Scientist: The target is the molybdopterin synthase sulfur carrier subunit from Erythrobacteraceae: MKQGIRIVYLGRLAEVAGKPESEIGSSFGELDWPDILAVLDNHVADGLADAVRDERVKVALNGAVLADRESLVARNGDEVAFLPPVSGG

The starting design is an 84-residue minibinder: QLLYPLNPEEERVFQILLKRYVTPEEFDRYMGEFRRIFERYAEGGRLDEEVLARNPEARREFEELMRETVERVQAVRAARRAAR

The two are predicted to dock like this:
Amino acid sequence: MKQGIRIVYLGRLAEVAGKPESEIGSSFGELDWPDILAVLDNHVADGLADAVRDERVKVALNGAVLADRESLVARNGDEVAFLPPVSGG
Amino acid sequence: QLLYPLNPEEERVFQILLKRYVTPEEFDRYMGEFRRIFERYAEGGRLDEEVLARNPEARREFEELMRETVERVQAVRAARRAAR
Repeated sequence: MKQGIRIVYLGRLAEVAGKPESEIGSSFGELDWPDILAVLDNHVADGLADAVRDERVKVALNGAVLADRESLVARNGDEVAFLPPVSGG
Repeated sequence: QLLYPLNPEEERVFQILLKRYVTPEEFDRYMGEFRRIFERYAEGGRLDEEVLARNPEARREFEELMRETVERVQAVRAARRAAR
């Protein structure tokens, strides 16, 4: 099995996802922000994509928080973490 | 399972993503082509690594179709980025 994109759900997002993380393989080499949302919505869990769309949720690619999450491009071997707001949420 | 070596979850993700980039007609055409390779070469209802190892033509056809599909998706992705 080829390595995939590891998606990590922090805080309450793990409860929405029903697990702390997913591994998503892509034969197309990369997934952008809308691709990730489509996979979360159609494959992972109901309501997860909507929860992640919350503007206060931060996205980290390989440990680096993105200034503009809509610029996300992830490839097999990458890790994408979703960080919900802590006390402001 | 039409998309060996993908496991069923990987095949599901492949189809989710392919549908985002191609028309319904193109999707049906690609899946039909994968099905034709499966029907031609599958043994005992399976098209797995053992079957592909014994059938280099099957491996070649599968890899070429997968490459074509990937190239189509990447071309559409590039066109959409240019249009933004």

Where do they meet?

Colleague: Binder helices 1 and 4 close around the target's Phe28, which sits in a loop. Helix 1 also lies along a target helix bearing Asp35, Val39 and His43. All structures and binding changes here are computed predictions, not laboratory measurements.

Scientist: How does a candidate with binder swaps Arg20Trp/Val73Trp fare, on helices 1 and 4?

Colleague: It ranks lower than the start. Arg20 forms a salt bridge with target Asp35, whereas Trp20 rests against target Ala38. Position 73 still meets target Phe28, but the binder shifts. Losing the charge pair may hurt, as may the added bulk.

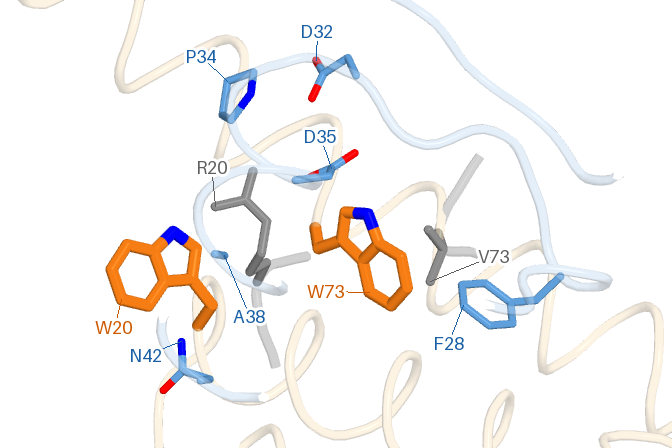
Arg20Trp/Val73Trp near target Phe28, Asp35 and Ala38, with old side chains gray, new ones orange and target residues blue. The close-ups each come from a single predicted structure, whose polar contacts are dashed; the text goes by what most predictions agree on, which may be fewer bonds.

Scientist: What about Arg12Leu/Leu18Phe, both in helix 1?

Colleague: Predicted affinity hardly moves, so the start remains the running best. Leu12 only grazes target His43, which Arg12 lies against, and Phe18 contacts target Phe28 as the leucine does.

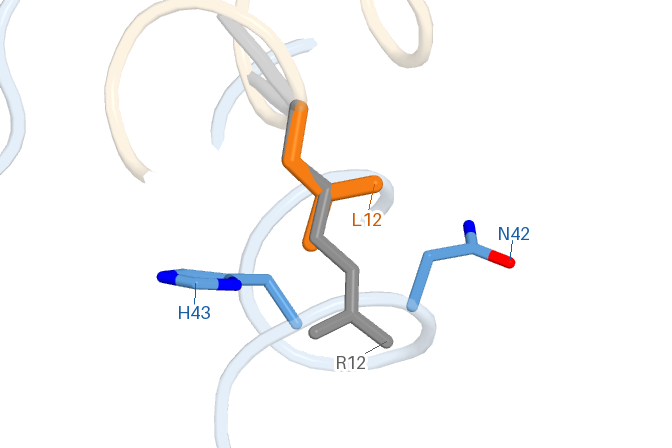
Arg12Leu beside target Asn42 and His43.

Scientist: And Met66Lys in helix 4?

Colleague: The ranking is about the same. Either side chain just brushes target Ser27, so the new charge probably has little to act on.

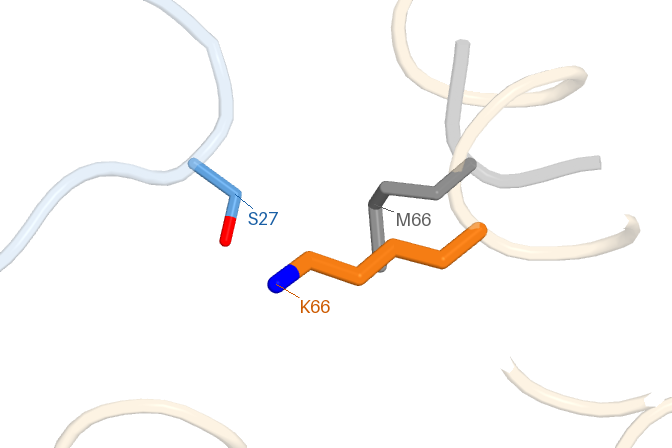
Met66Lys beside target Ser27.

Scientist: What does Val13Met/Phe14Asp do in helix 1?

Colleague: The calculation disfavors it. Met13 keeps valine's contacts and adds target Gly25, while Asp14 gains hydrogen bonds to target Ser26 and Ser27. However, binder Leu17 loses target Val39. The new bonds may not repay replacing an aromatic ring with a charge beside target Phe28, though either swap could be responsible.

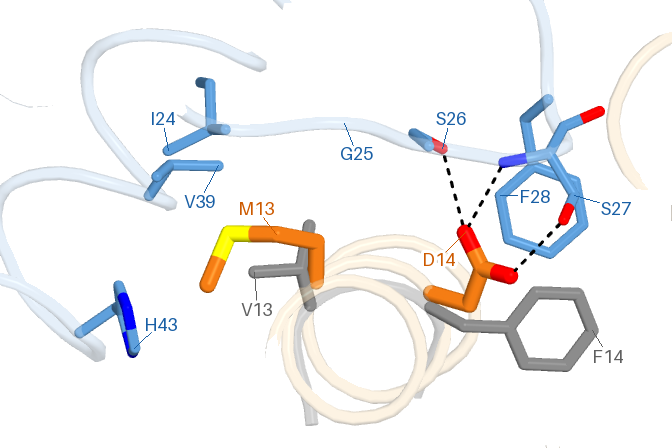
Val13Met/Phe14Asp with target Ile24 through Phe28, Val39 and His43.

Scientist: How about Tyr21Asn, further along that helix?

Colleague: Predicted affinity decreases. Asn21 keeps the hydrogen bond to target Asp35 but lacks tyrosine's packing against it, and binder Arg20 loses its packing there too. A new salt bridge from binder Arg80 to target Asp32 evidently doesn't compensate. The ring seems to matter beyond its hydrogen bond.

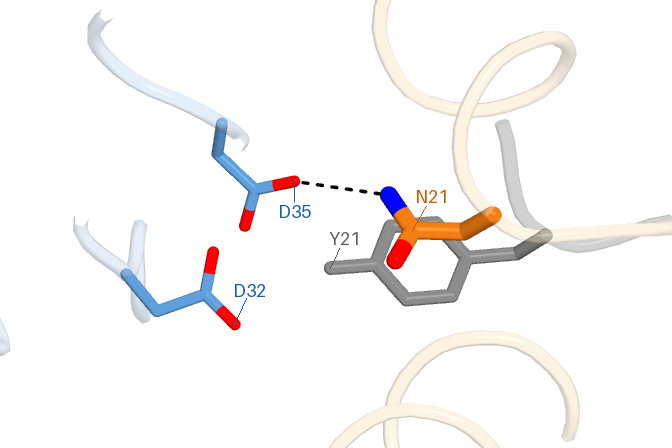
Tyr21Asn near target Asp32 and Asp35.

Scientist: What happens with Leu17Ala/Val73Leu, on helices 1 and 4?

Colleague: It ranks far lower. In the running best, Leu17 nestles among target Phe28, Leu31, Asp35 and Val39, and Val73 meets that same Phe28. Alanine could leave a hollow and leucine could crowd the ring, but the candidate can't be placed reliably enough to tell.

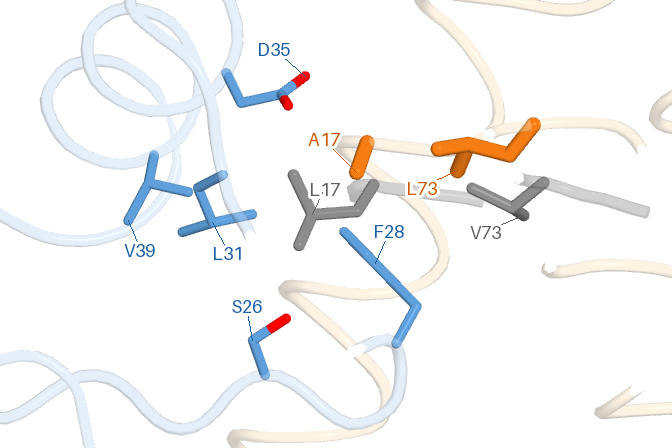
Leu17Ala/Val73Leu with target Phe28, Leu31, Asp35 and Val39.

Scientist: And Leu17Glu alone?

Colleague: It ties with the running best, roughly, and leucine stays. Glu17 still touches target Phe28 and Leu31 and adds a hydrogen bond to target Ser26, perhaps offsetting repulsion from target Asp35 nearby. This position apparently needn't be strictly hydrophobic.

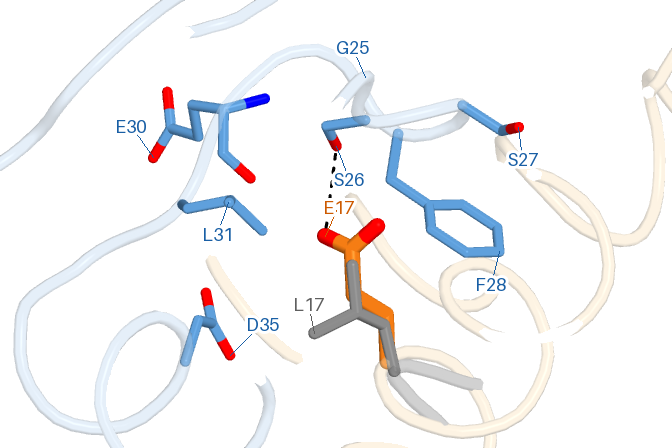
Leu17Glu among target Ser26, Phe28, Leu31 and Asp35.

Scientist: Where does Phe14Ile/Met66Tyr land, again on helices 1 and 4?

Colleague: It is strongly disfavored by the calculation, and no dependable arrangement emerges. The original Phe14 covers target Ser27 and Phe28, while Met66 is peripheral. Losing that ring is a plausible cause, but the bulky Tyr66 can't be excluded.

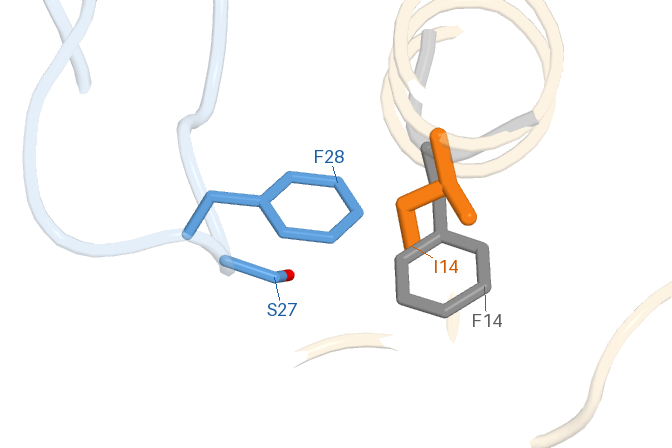
Phe14Ile beside target Ser27 and Phe28.

Scientist: What about Thr69Val/Arg77Met, both in helix 4?

Colleague: Predicted affinity increases, making this the running best. Val69 settles against target Phe28, which threonine scarcely reaches. Met77 joins it there, giving up arginine's salt bridge to target Asp35 and hydrogen bond to the backbone of target Glu30. A fuller nonpolar enclosure of the ring probably outweighs those losses, though the credit belongs to the pair.

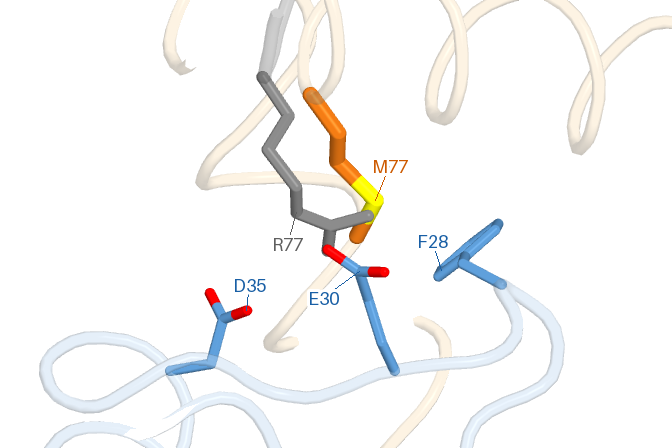
Arg77Met with target Phe28, Glu30 and Asp35.

Scientist: From there, how does Leu3Ile/Ala79Glu do, in the opening loop and helix 4?

Colleague: The calculation is essentially indifferent, and neither swap is kept. Neither position holds a steady target contact, before or after. The salt bridge from binder Arg81 to target Glu30 disappears without evident cost.

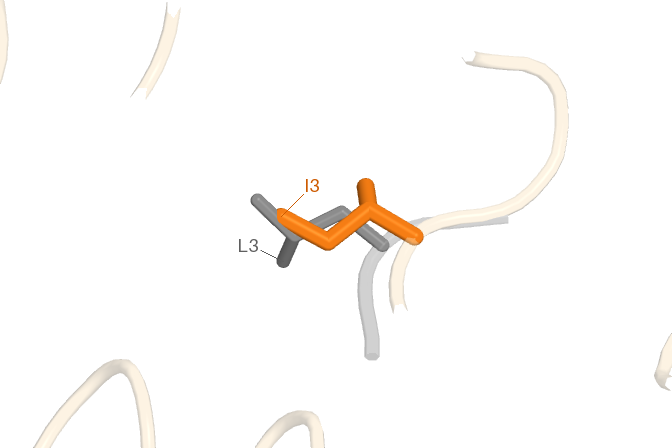
Leu3Ile, with no target residue close enough to draw.

Scientist: And Val13Thr/Val70Tyr, on helices 1 and 4?

Colleague: Predicted affinity decreases sharply. Val13 fits against target Ile24, Val39 and His43, but Thr13 only skims them. Tyr70, like valine, contacts target Phe28. A hydroxyl may suit the largely nonpolar patch around position 13 poorly, although this candidate alone can't separate the swaps.

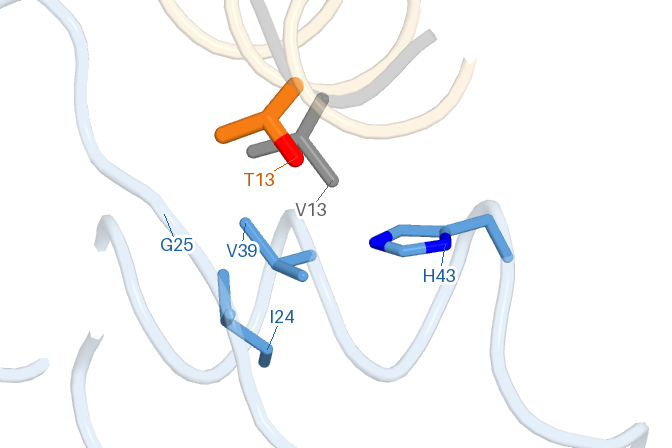
Val13Thr near target Ile24, Gly25, Val39 and His43.

Scientist: What of Glu50Ala in helix 3?

Colleague: It leaves the ranking about level and isn't carried forward. Neither side chain steadily engages the target.

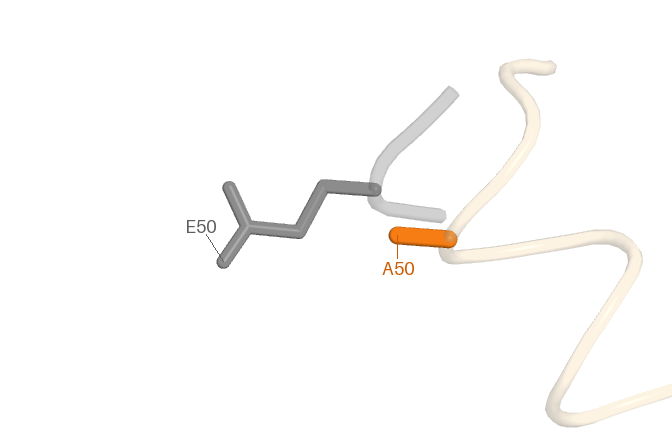
Glu50Ala, with no target residue within drawing range.

Scientist: How does Val70Ala fare in helix 4?

Colleague: It is predicted to destabilize the complex. Valine presses against target Phe28, whereas alanine hardly reaches it, presumably leaving part of the ring uncovered.

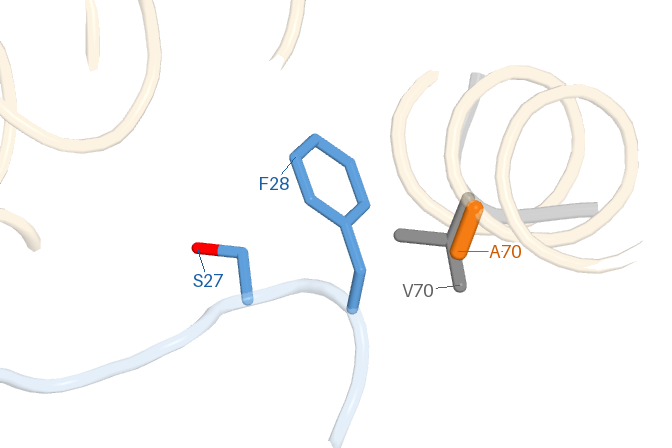
Val70Ala beside target Ser27 and Phe28.

Scientist: And Glu11Pro/Val69Ile, on helices 1 and 4?

Colleague: That candidate ranks lower. Ile69 preserves the contact with target Phe28, and position 11 has no steady target partner either way, but binder Glu9 loses target His43. Proline lacks a backbone amide hydrogen and may disturb helix 1, though isoleucine's extra bulk could also contribute.

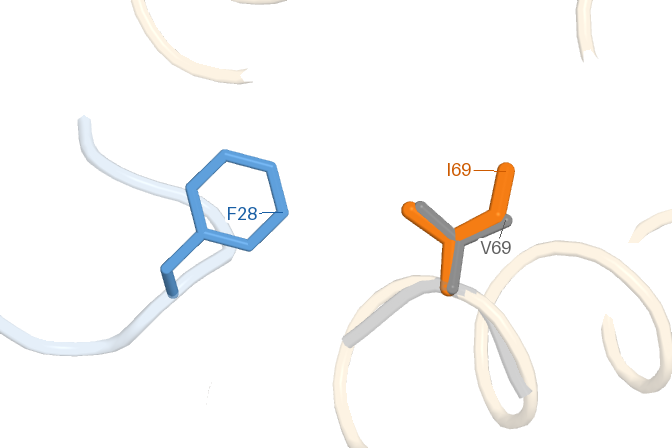
Val69Ile beside target Phe28.

Scientist: What does Val70Tyr do by itself?

Colleague: Predicted affinity decreases. Tyr70 still meets target Phe28, but helix 1 contacts rearrange: binder Val13 loses target Val39, while binder Glu9 gains a hydrogen bond to target His43. With alanine also disfavored, valine's size seems to fit best. The steeper drop for Val13Thr/Val70Tyr suggests Thr13 carries its own penalty.

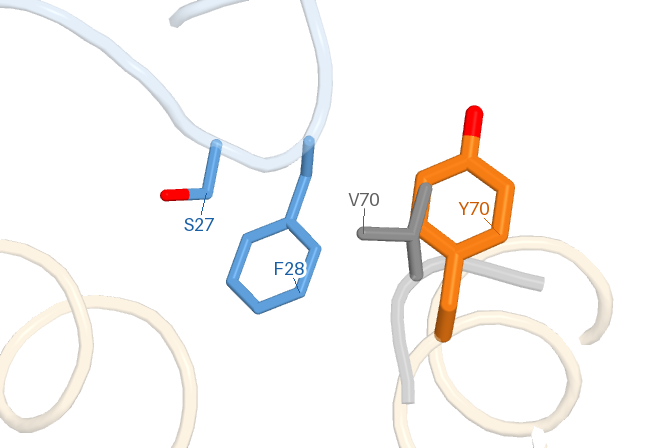
Val70Tyr beside target Ser27 and Phe28.

Scientist: How about Arg20Ile in helix 1?

Colleague: It is predicted to destabilize the complex greatly. Arginine lies against target Pro34 and pairs with target Asp35. Isoleucine does neither and merely grazes target Ala38, which binder Ile16 now loses. As with tryptophan, the likely problem is removing a long, positive side chain from an acidic partner.

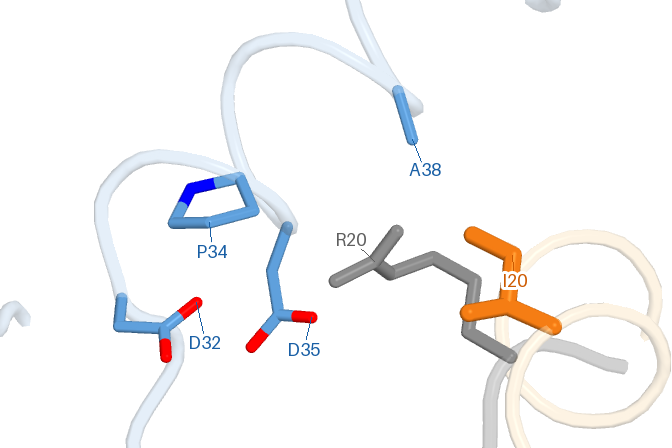
Arg20Ile near target Pro34, Asp35 and Ala38.

Scientist: What comes of Arg12Ser/Met77Arg, on helices 1 and 4?

Colleague: It ranks much lower. Ser12 gains a hydrogen bond to target His43, and Arg77 recovers its salt bridge to target Asp35. But methionine's packing against target Phe28 goes, along with binder Gln74's hydrogen bond to that residue's backbone. This fits a preference for methionine at 77, without isolating it.

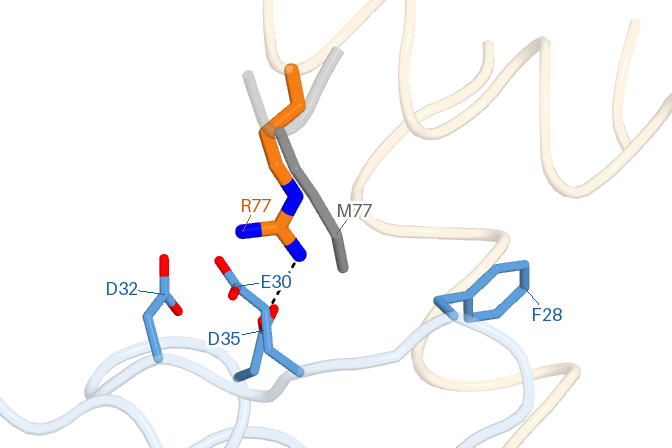
Met77Arg with target Phe28, Glu30, Asp32 and Asp35.

Scientist: And Glu9Asp/Arg12Glu, both in helix 1?

Colleague: The calculation favors it, and it becomes the running best. Asp9 maintains the contact with target His43. Glu12 lies against that histidine and hydrogen bonds to it, where Arg12 by now makes only glancing contact. A carboxylate may complement histidine better than arginine does, though the swaps come together.

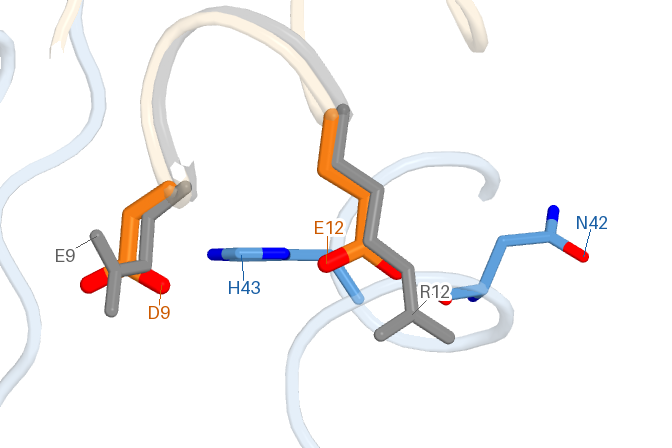
Glu9Asp/Arg12Glu beside target Asn42 and His43.

Scientist: What about Phe38Lys in binder helix 2?

Colleague: It ranks higher and is kept. Neither side chain has a steady target contact, but binder Leu3 now rests on target Gly25 and forms a hydrogen bond from its backbone to target Ser27. The effect looks indirect, and the contacts don't explain how it arises.

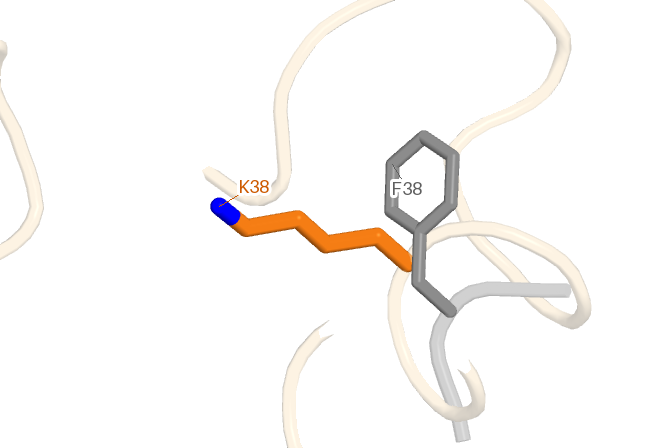
Phe38Lys, with no target residue near enough to show.

Scientist: Which design is best overall?

Colleague: The one carrying Glu9Asp/Arg12Glu/Phe38Lys/Thr69Val/Arg77Met, which ranks far higher than the start: QLLYPLNPDEEEVFQILLKRYVTPEEFDRYMGEFRRIKERYAEGGRLDEEVLARNPEARREFEELMREVVERVQAVMAARRAAR

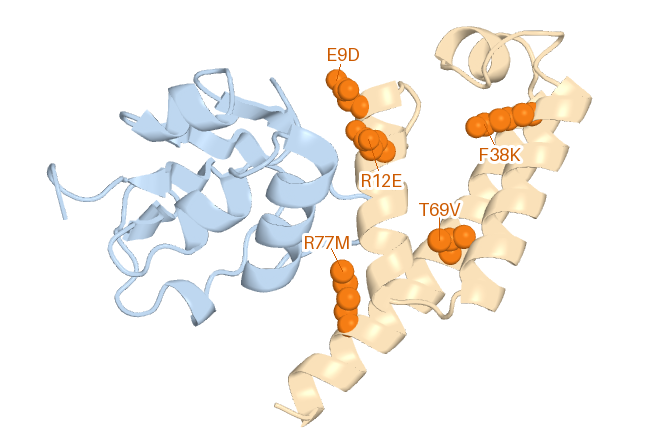
The final complex, with the target pale blue, the binder pale orange and side chains that differ from the start as orange spheres.

Scientist: So what does this target want from a binder?

Colleague: The predictions favor a snug nonpolar pocket around target Phe28, built from binder Phe14, Leu17, Val69, Val70, Val73 and Met77, with Gln74 bonding to the target backbone. Position 17 also tolerates glutamate. For target Asp35, they favor binder Arg20's positive charge and Tyr21's ring and hydrogen bond. Further along, they favor nonpolar binder Val13 against target Ile24 and Val39, and the acidic binder pair Asp9 and Glu12 at target His43. Away from the interface, binder Lys38 is preferred to phenylalanine.

They disfavor hydrophobic replacements for binder Arg20, shortening Tyr21 to asparagine, and making Val70 much smaller or larger. Paired swaps also caution against threonine at 13, losing the ring at 14, alanine at 17 and proline in helix 1. Extra hydrogen bonds or salt bridges are no assurance of higher predicted affinity when they come at the expense of packing.